The site on TusD, a sulfurtransferase complex subunit from Methylicorpusculum, posed a polar problem: acidic and basic side chains lay close together, beside a loop with exposed backbone groups. A binder had to replace the water around them with suitable partners. All structures and binding effects described here were inferred by computation, not observed.

Target sequence: MKFTLQINSSPTAGQNGYYAYRFVCELIAAGHQVIRIFFYKEGIYHGYRYSTPPDDELNFSRLWSALSKEHAIDLVICVSAAQRRGLLHPDEAQRQGKLDNDLTEGFRISGLGQMIEASLLADRLIVFP

Starting nanobody: QVQLVESGGALVQPGGSLRLSCAASGFTSPITNARWYRQAPGKEREWVAGMNALGGTISYEDSVKGRFTISRDDARNTVYLQMNSLKPEDTAVYYCNVLQDGNYWGQGTQVTVSS

In silico complex, binder last:
């Protein structure tokens, strides 16, 4: 089965980041395909490479990047969510390059159309609030 | 139709250099994230290098760091892998991978490092 995920909460907000990561791992172990993970709202912080959690906590940007390398999963950061949170300013050609520099390898910036397209192509859409 | 074509693979002596190219066609926008993978005979495909879109984060697998350089030319929709100080363990088929509006792969180019 083909899955698309949408993750709306930050990696530090409760356990949703952990549950989303575990769910993807279990889908892959069960022989399913995860074609795209779309990071929306506070979920965009999952891609931020300068996040430094305490030593005993998981670094989700690295974990997602590793899954993407191994299983060719498309990791998409919502451009409008980044803009609303001050990570993209009106002079965007230059500032999008800066945001791209702040993302761990494997994350790309795109719009909500990428979530809609992926949900039409997937058999299941799973949203982690 | 989207197509990725790798070129530049060759037989080279240890310590030599090669530059691989990955020419992209059929995309409606510039290439976003680009990656190089390699697969040695009897082994699983392994990630070698990656570059986020717009000239962002660049990352390398530890065994190639300092020897390989990923780059891109957006005007030509082409991704490069400059490989220096080549070793026999670098022998593999090298694949280009692009993560744009889908997951796209080239057919590969053979690199052989042998005395």
């Amino acid at each position: 089965m083909k899955f698309t995920l949408q993750i709306n909460s930050s990696p530090t907000a409760g356990q949703n980041g952990y549950y989303a990561y575990r769910f993807v791992c279990e889908l892959i172990a069960a022989g399913h395909q995860v074609i795209r993970i779309f990071f929306y709202k506070e979920g965009i912080y999952h891609g931020y490479r300068y996040s430094t959690p305490p030593d005993d906590e998981l670094n989700f940007s690295r974990l997602w990047s590793a899954l993407s390398k191994e299983h060719a999963i498309d990791l998409v950061i919502c451009v409008s969510a980044a803009q609303r949170r001050g990570l993209l300013h009106p002079d965007e050609a230059q500032r999008q390059g800066k945001l791209d520099n702040d993302l761990t390898e494997g994350f790309r910036i795109s719009g909500l159309g990428q979530m809609i397209e992926a949900s039409l192509l997937a058999d299941r859409l799973i949203v982690f609030p | 139709q989207v197509q990725l074509v790798e070129s530049g693979g060759a037989l080279v002596q240890p310590g030599g250099s090669l530059r691989l190219s990955c020419a992209a066609s059929g995309f409606t926008s510039p290439i976003t994230n680009a990656r190089w993978y390699r697969q040695a005979p009897g082994k699983e495909r392994e990630w070698v290098a990656g570059m986020n879109a717009l000239g962002g984060t660049i990352s390398y697998e530890d065994s190639v760091k300092g020897r390989f350089t990923i780059s891109r030319d957006d005007a030509r929709n082409t991704v490069y892998l400059q490989m220096n100080s080549l070793k026999p363990e670098d022998t593999a088929v090298y694949y280009c991978n692009v993560l744009q509006d889908g997951n796209y792969w080239g057919q590969g180019t053979q690199v052989t490092v042998s005395s």

Residues were numbered sequentially along each chain, not by an antibody scheme. Each mutant was built on and compared with the parent, the best design up to that point.

The first mutant combined L54S in CDR2 with Q100R in CDR3. Binder L54 had rested against target G97 and D100, and the backbone of binder Q100 had hydrogen-bonded to target R108. The predicted grip on the target loosened sharply. No reliable binding mode emerged. Lost leucine packing or repulsion between arginines could have been responsible, but the substitutions were not separated.

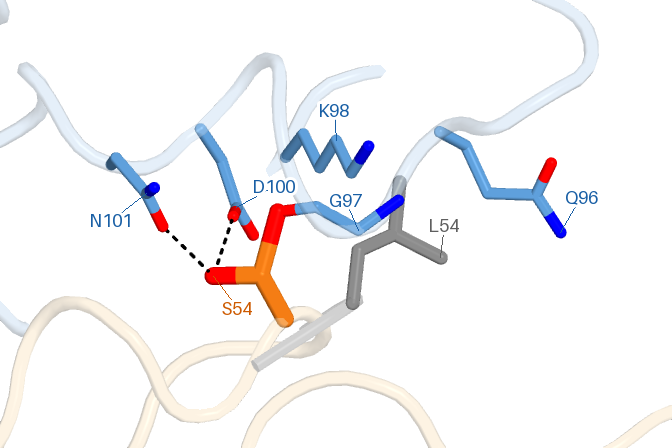
L54S near target G97 and D100, with the old side chain gray, the new one orange and target residues blue. Throughout, dashed lines are the polar contacts of just the one model drawn; some don't hold up in repeat predictions, and the text doesn't count them.

T57F replaced a CDR2 threonine that lay against target R49 and E105 and hydrogen-bonded to the backbone of target N101 and L103. This mutant was predicted to bind far less tightly than the parent. Its placement was uncertain, probably because a bulky ring without a hydroxyl suited this polar niche poorly.

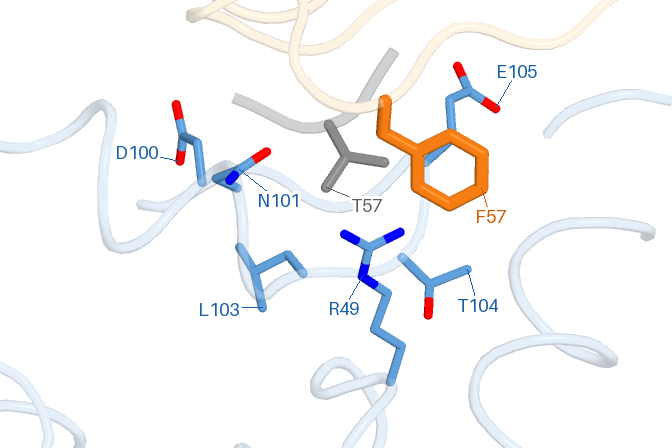
T57F with target R49, N101, L103 and E105.

A53P altered a CDR2 residue whose backbone hydrogen-bonded to target D100. In the model, it seemed to disfavor complex formation strongly. No dependable complex was found. Proline lacks an amide hydrogen, so it may have removed that bond or distorted the loop.

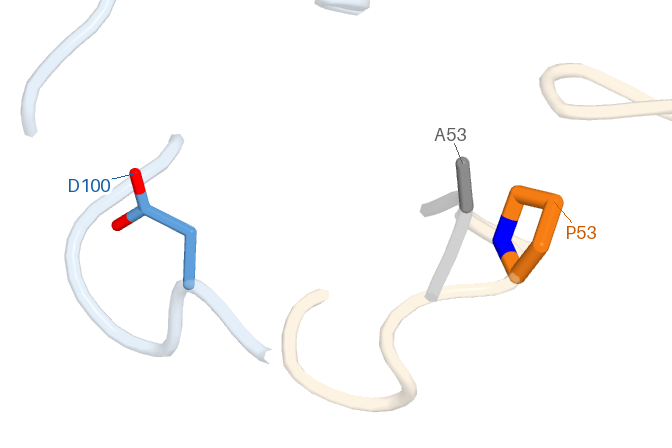
A53P beside target D100.

N52M exchanged a CDR2 asparagine that hydrogen-bonded to the backbone of target L103, T104 and G106 and leaned on target E105. In its presence, predicted binding appeared greatly diminished. The nanobody found no convincing position, plausibly because methionine could not reproduce the amide's hydrogen bonds.

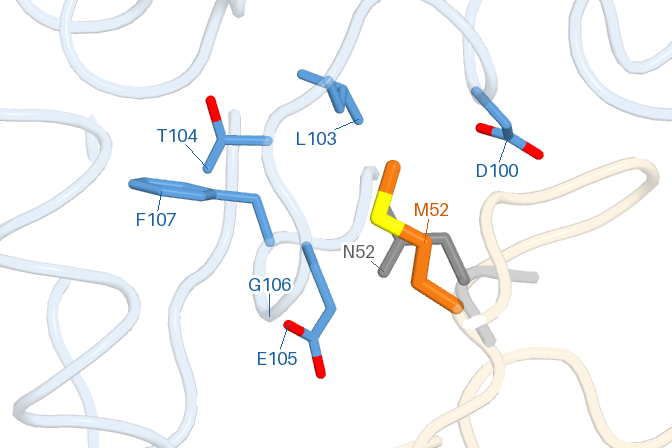
N52M against the target loop from L103 to F107.

S59G removed a CDR2 side chain that sat against target E105. The prediction flagged a large possible loss of affinity. The binding geometry became uncertain. So modest a contact hardly explained this, although glycine may also have made the backbone too flexible.

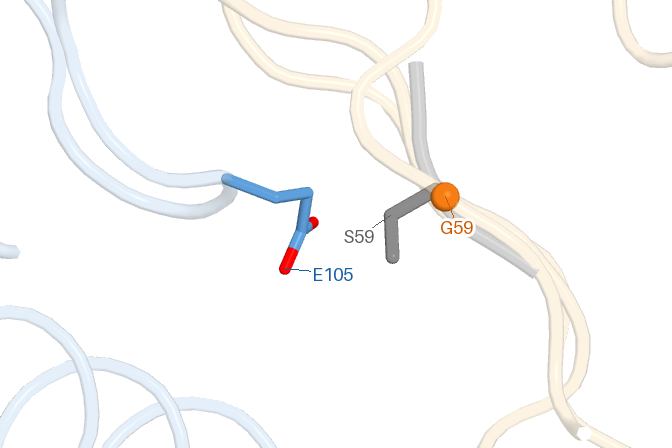
S59G near target E105, overlaid on the parent's pose.

T32N changed a CDR1 residue that only grazed target R108. The predicted call was no appreciable change, and the parent was kept. The asparagine settled against R108, and binder N33 gained a hydrogen bond to the target G106 backbone, but these additions apparently counted for little.

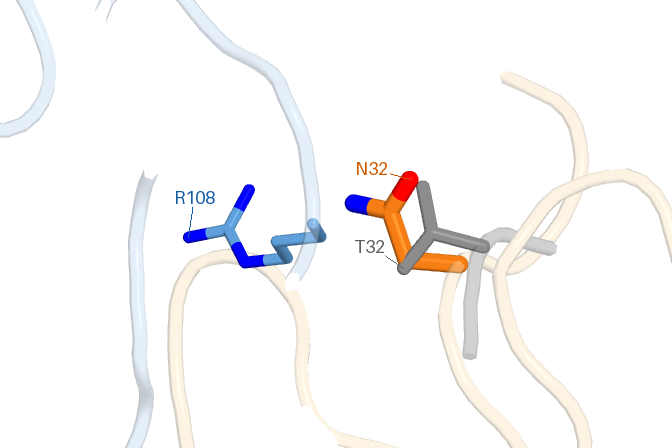
T32N beside target R108.

R35T in CDR1 came together with L54R. Binder R35 had formed a salt bridge with target E105, hydrogen-bonded to the side chain and backbone of target S68, and lain along S68 and K69. Binder L54 had covered target G97 and D100. The modelled grip loosened greatly, and no credible pose remained. Threonine probably lacked the reach and charge to replace arginine, though L54R may have contributed.

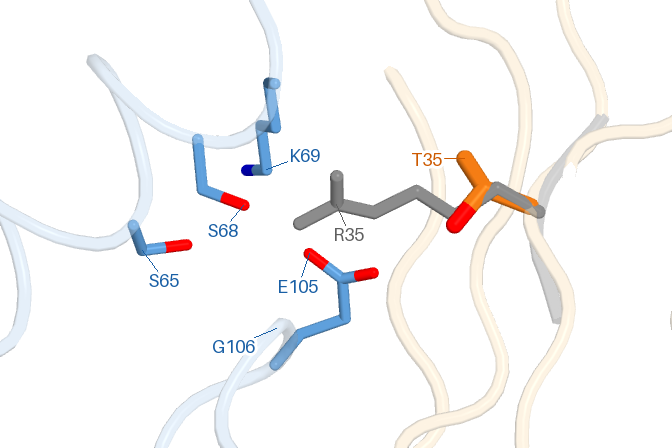
R35T with target S68, K69 and E105, overlaid on the parent's pose.

R35E, made alone, reversed the charge of that same link to target S68, K69 and E105. The mutant was expected to bind much less tightly than the parent. It could not be placed reliably. An acid facing E105 would have turned attraction into repulsion, and both replacements at binder position 35 were consistent with a need for a long, basic side chain.

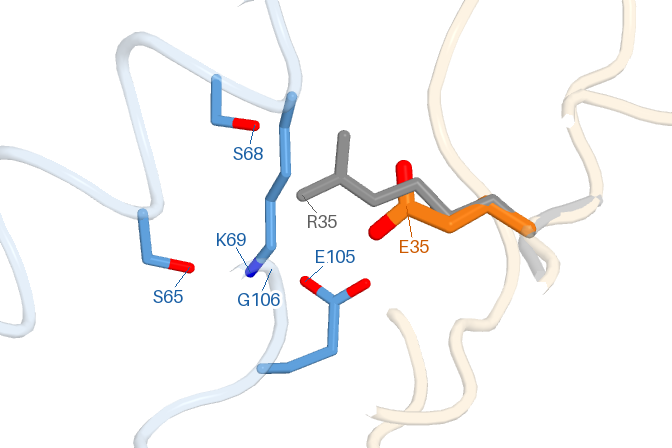
R35E with target S68, K69 and E105, superimposed on the parent's pose.

N52D was paired with N103H in CDR3. Binder N52 had bonded to the backbone of target L103, T104 and G106, and binder N103 to that of target A72. Together the substitutions seemed to disfavor the computed complex heavily, leaving no trustworthy arrangement. Aspartate, like methionine, lacks asparagine's side-chain hydrogen-bond donor, and it would also have brought negative charge near target E105. The histidine's share was unknown.

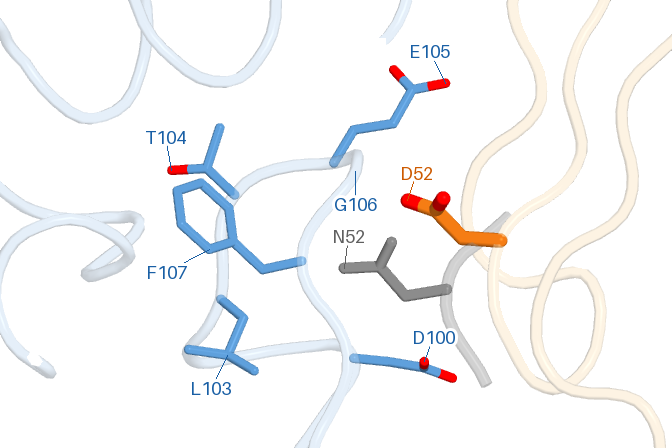
N52D among target L103, T104, E105 and G106.

S59D put an acid in place of the binder serine touching target E105. With it, predicted binding appeared enhanced, and this mutant became the parent. Binder D59 stayed against E105 and formed a salt bridge with target K69, while binder L99 came to rest on target A72. Pairing with the lysine presumably outweighed the cost of a neighboring acid.

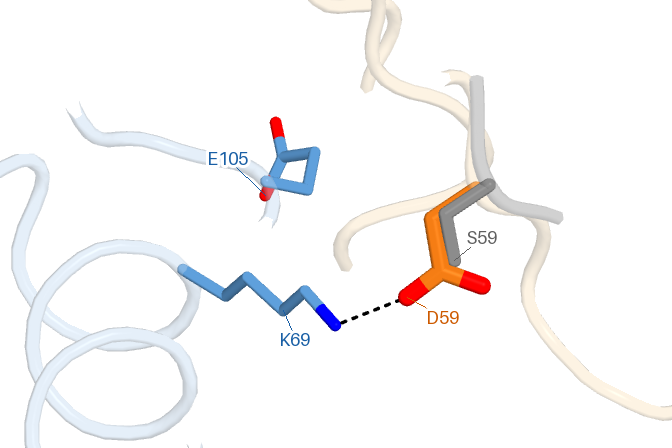
S59D with target K69 and E105.

L99A shortened the CDR3 leucine now lying on target A72. It was flagged as probably neutral for predicted affinity and was not carried forward. The alanine merely brushed target R108, which suggested that the leucine's packing had contributed little.

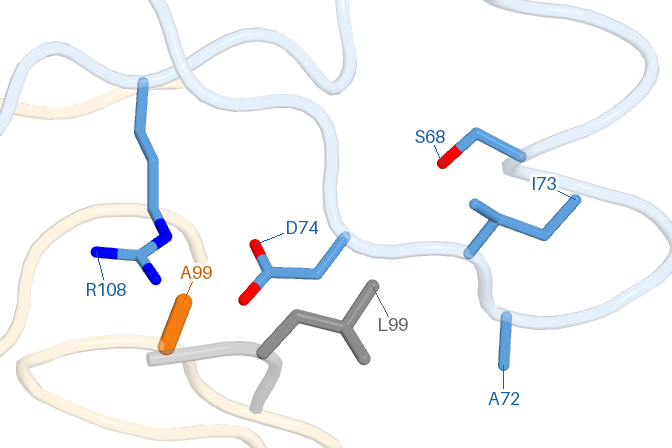
L99A with target A72, I73, D74 and R108.

D101H and G102F changed adjacent CDR3 residues. Both had skimmed target R36, and binder D101 also skimmed target E117. The predicted call was essentially unchanged binding, so the parent stayed. Binder H101 packed against and hydrogen-bonded to E117, binder F102 found no lasting partner, and binder N33 bonded to the target G106 backbone. These contacts may have been too peripheral to matter, or the substitutions may have offset each other.

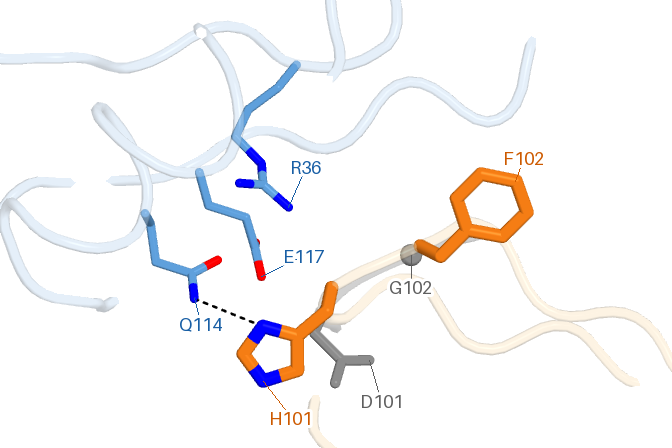
D101H and G102F near target R36, Q114 and E117.

L99P was then combined with D101H. Binder L99 had lain on target A72, while binder D101 had only faint contact with target R36 and E117. The predicted grip tightened, and both substitutions passed into the new parent. Binder P99 only glanced off target A72, I73 and D74, and binder H101 had no persistent contact. Elsewhere, binder T32 and Q100 packed against target R108, and binder N33 bonded to the target G106 backbone. The benefit therefore looked indirect, perhaps from a reshaped CDR3, and could not be assigned to either substitution alone.

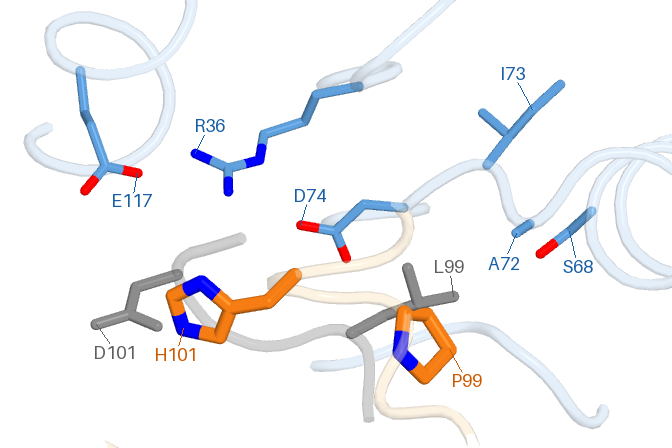
L99P and D101H with target R36, A72, D74 and E117.

D59A removed the binder carboxylate that paired with target K69 and adjoined target E105. The mutant was computed to bind far less tightly than the parent, so D59 was retained. Alanine still touched E105, but the salt bridge was gone, as were binder W47's packing on E105 and binder N103's hydrogen bond to target Q33. With the glycine and serine results, this suggested that a polar side chain mattered here, preferably an acid.

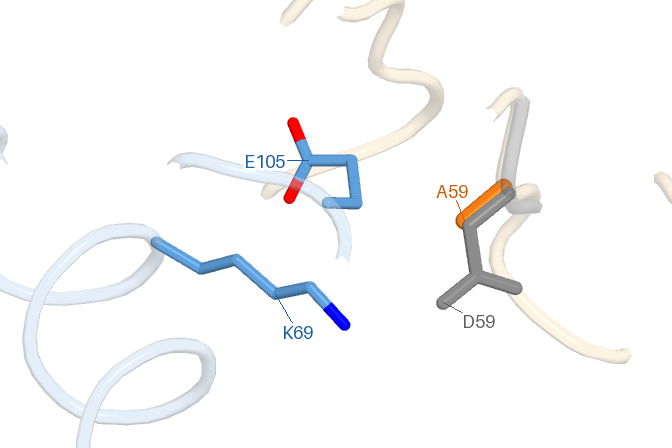
D59A with target K69 and E105.

G50L and G56T added side chains to CDR2 glycines, which had lightly touched target E105 and target D100 and N101, respectively. Relative to the parent, the pair seemed to disfavor the modelled complex markedly and was dropped. Binder L50 packed on target K69, and binder T56 hydrogen-bonded to target N101. Binder R35 shifted toward the target I73 backbone and lost both K69 and its salt bridge with E105, while binder P99 met target D74. Target E105 also lost binder W47 and sat close to the like charge of binder D59. Added bulk had probably disturbed the charge network, though neither substitution was tested alone.

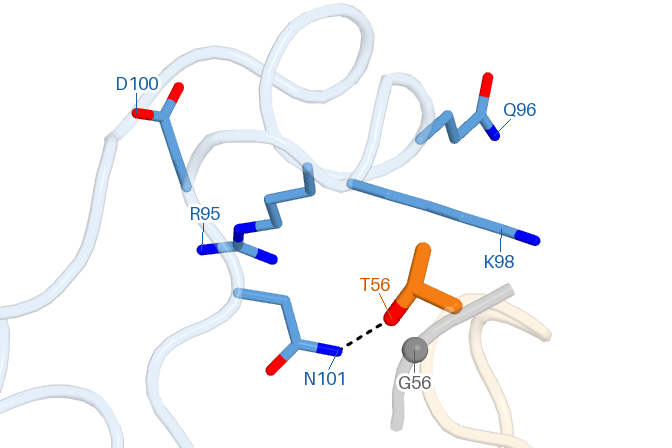
G56T near target K98, D100 and N101.

The best design overall carried S59D, L99P and D101H. It was predicted to bind far better than the starting nanobody, with moderate confidence in the interface.

Final sequence: QVQLVESGGALVQPGGSLRLSCAASGFTSPITNARWYRQAPGKEREWVAGMNALGGTIDYEDSVKGRFTISRDDARNTVYLQMNSLKPEDTAVYYCNVPQHGNYWGQGTQVTVSS

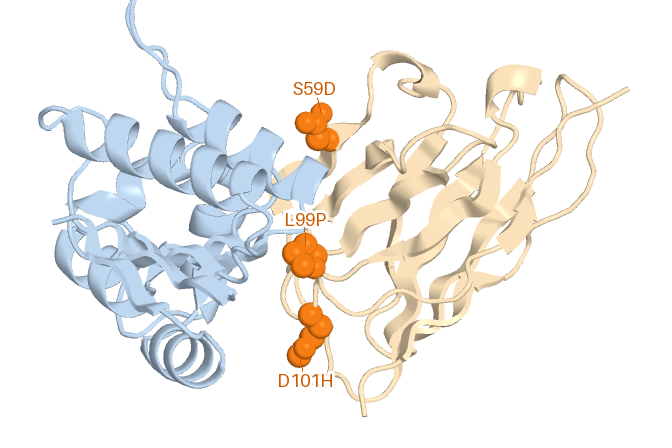
The final complex, with the target pale blue, the binder pale orange and the substituted side chains as orange spheres.

The predictions favored a binder that answered both of the target's central charges, with a long base at binder position 35 for target E105 and an acid at binder position 59 for target K69. The framework aromatics Y37 and W47 also packed against that lysine. For the target's D100 to F107 stretch, the models preferred compact hydrogen-bonding residues in the binder: asparagine at 52, threonine at 57 and a free backbone amide at 53, accompanied by N33. Binder positions 32, 99, 101 and 102 appeared more tolerant, and extra contacts there did not reliably help. The predictions argued against reversing the charge at 35, large nonpolar groups at 52 or 57, proline at 53, glycine or alanine at 59, and enlarging the glycines at 50 and 56 together.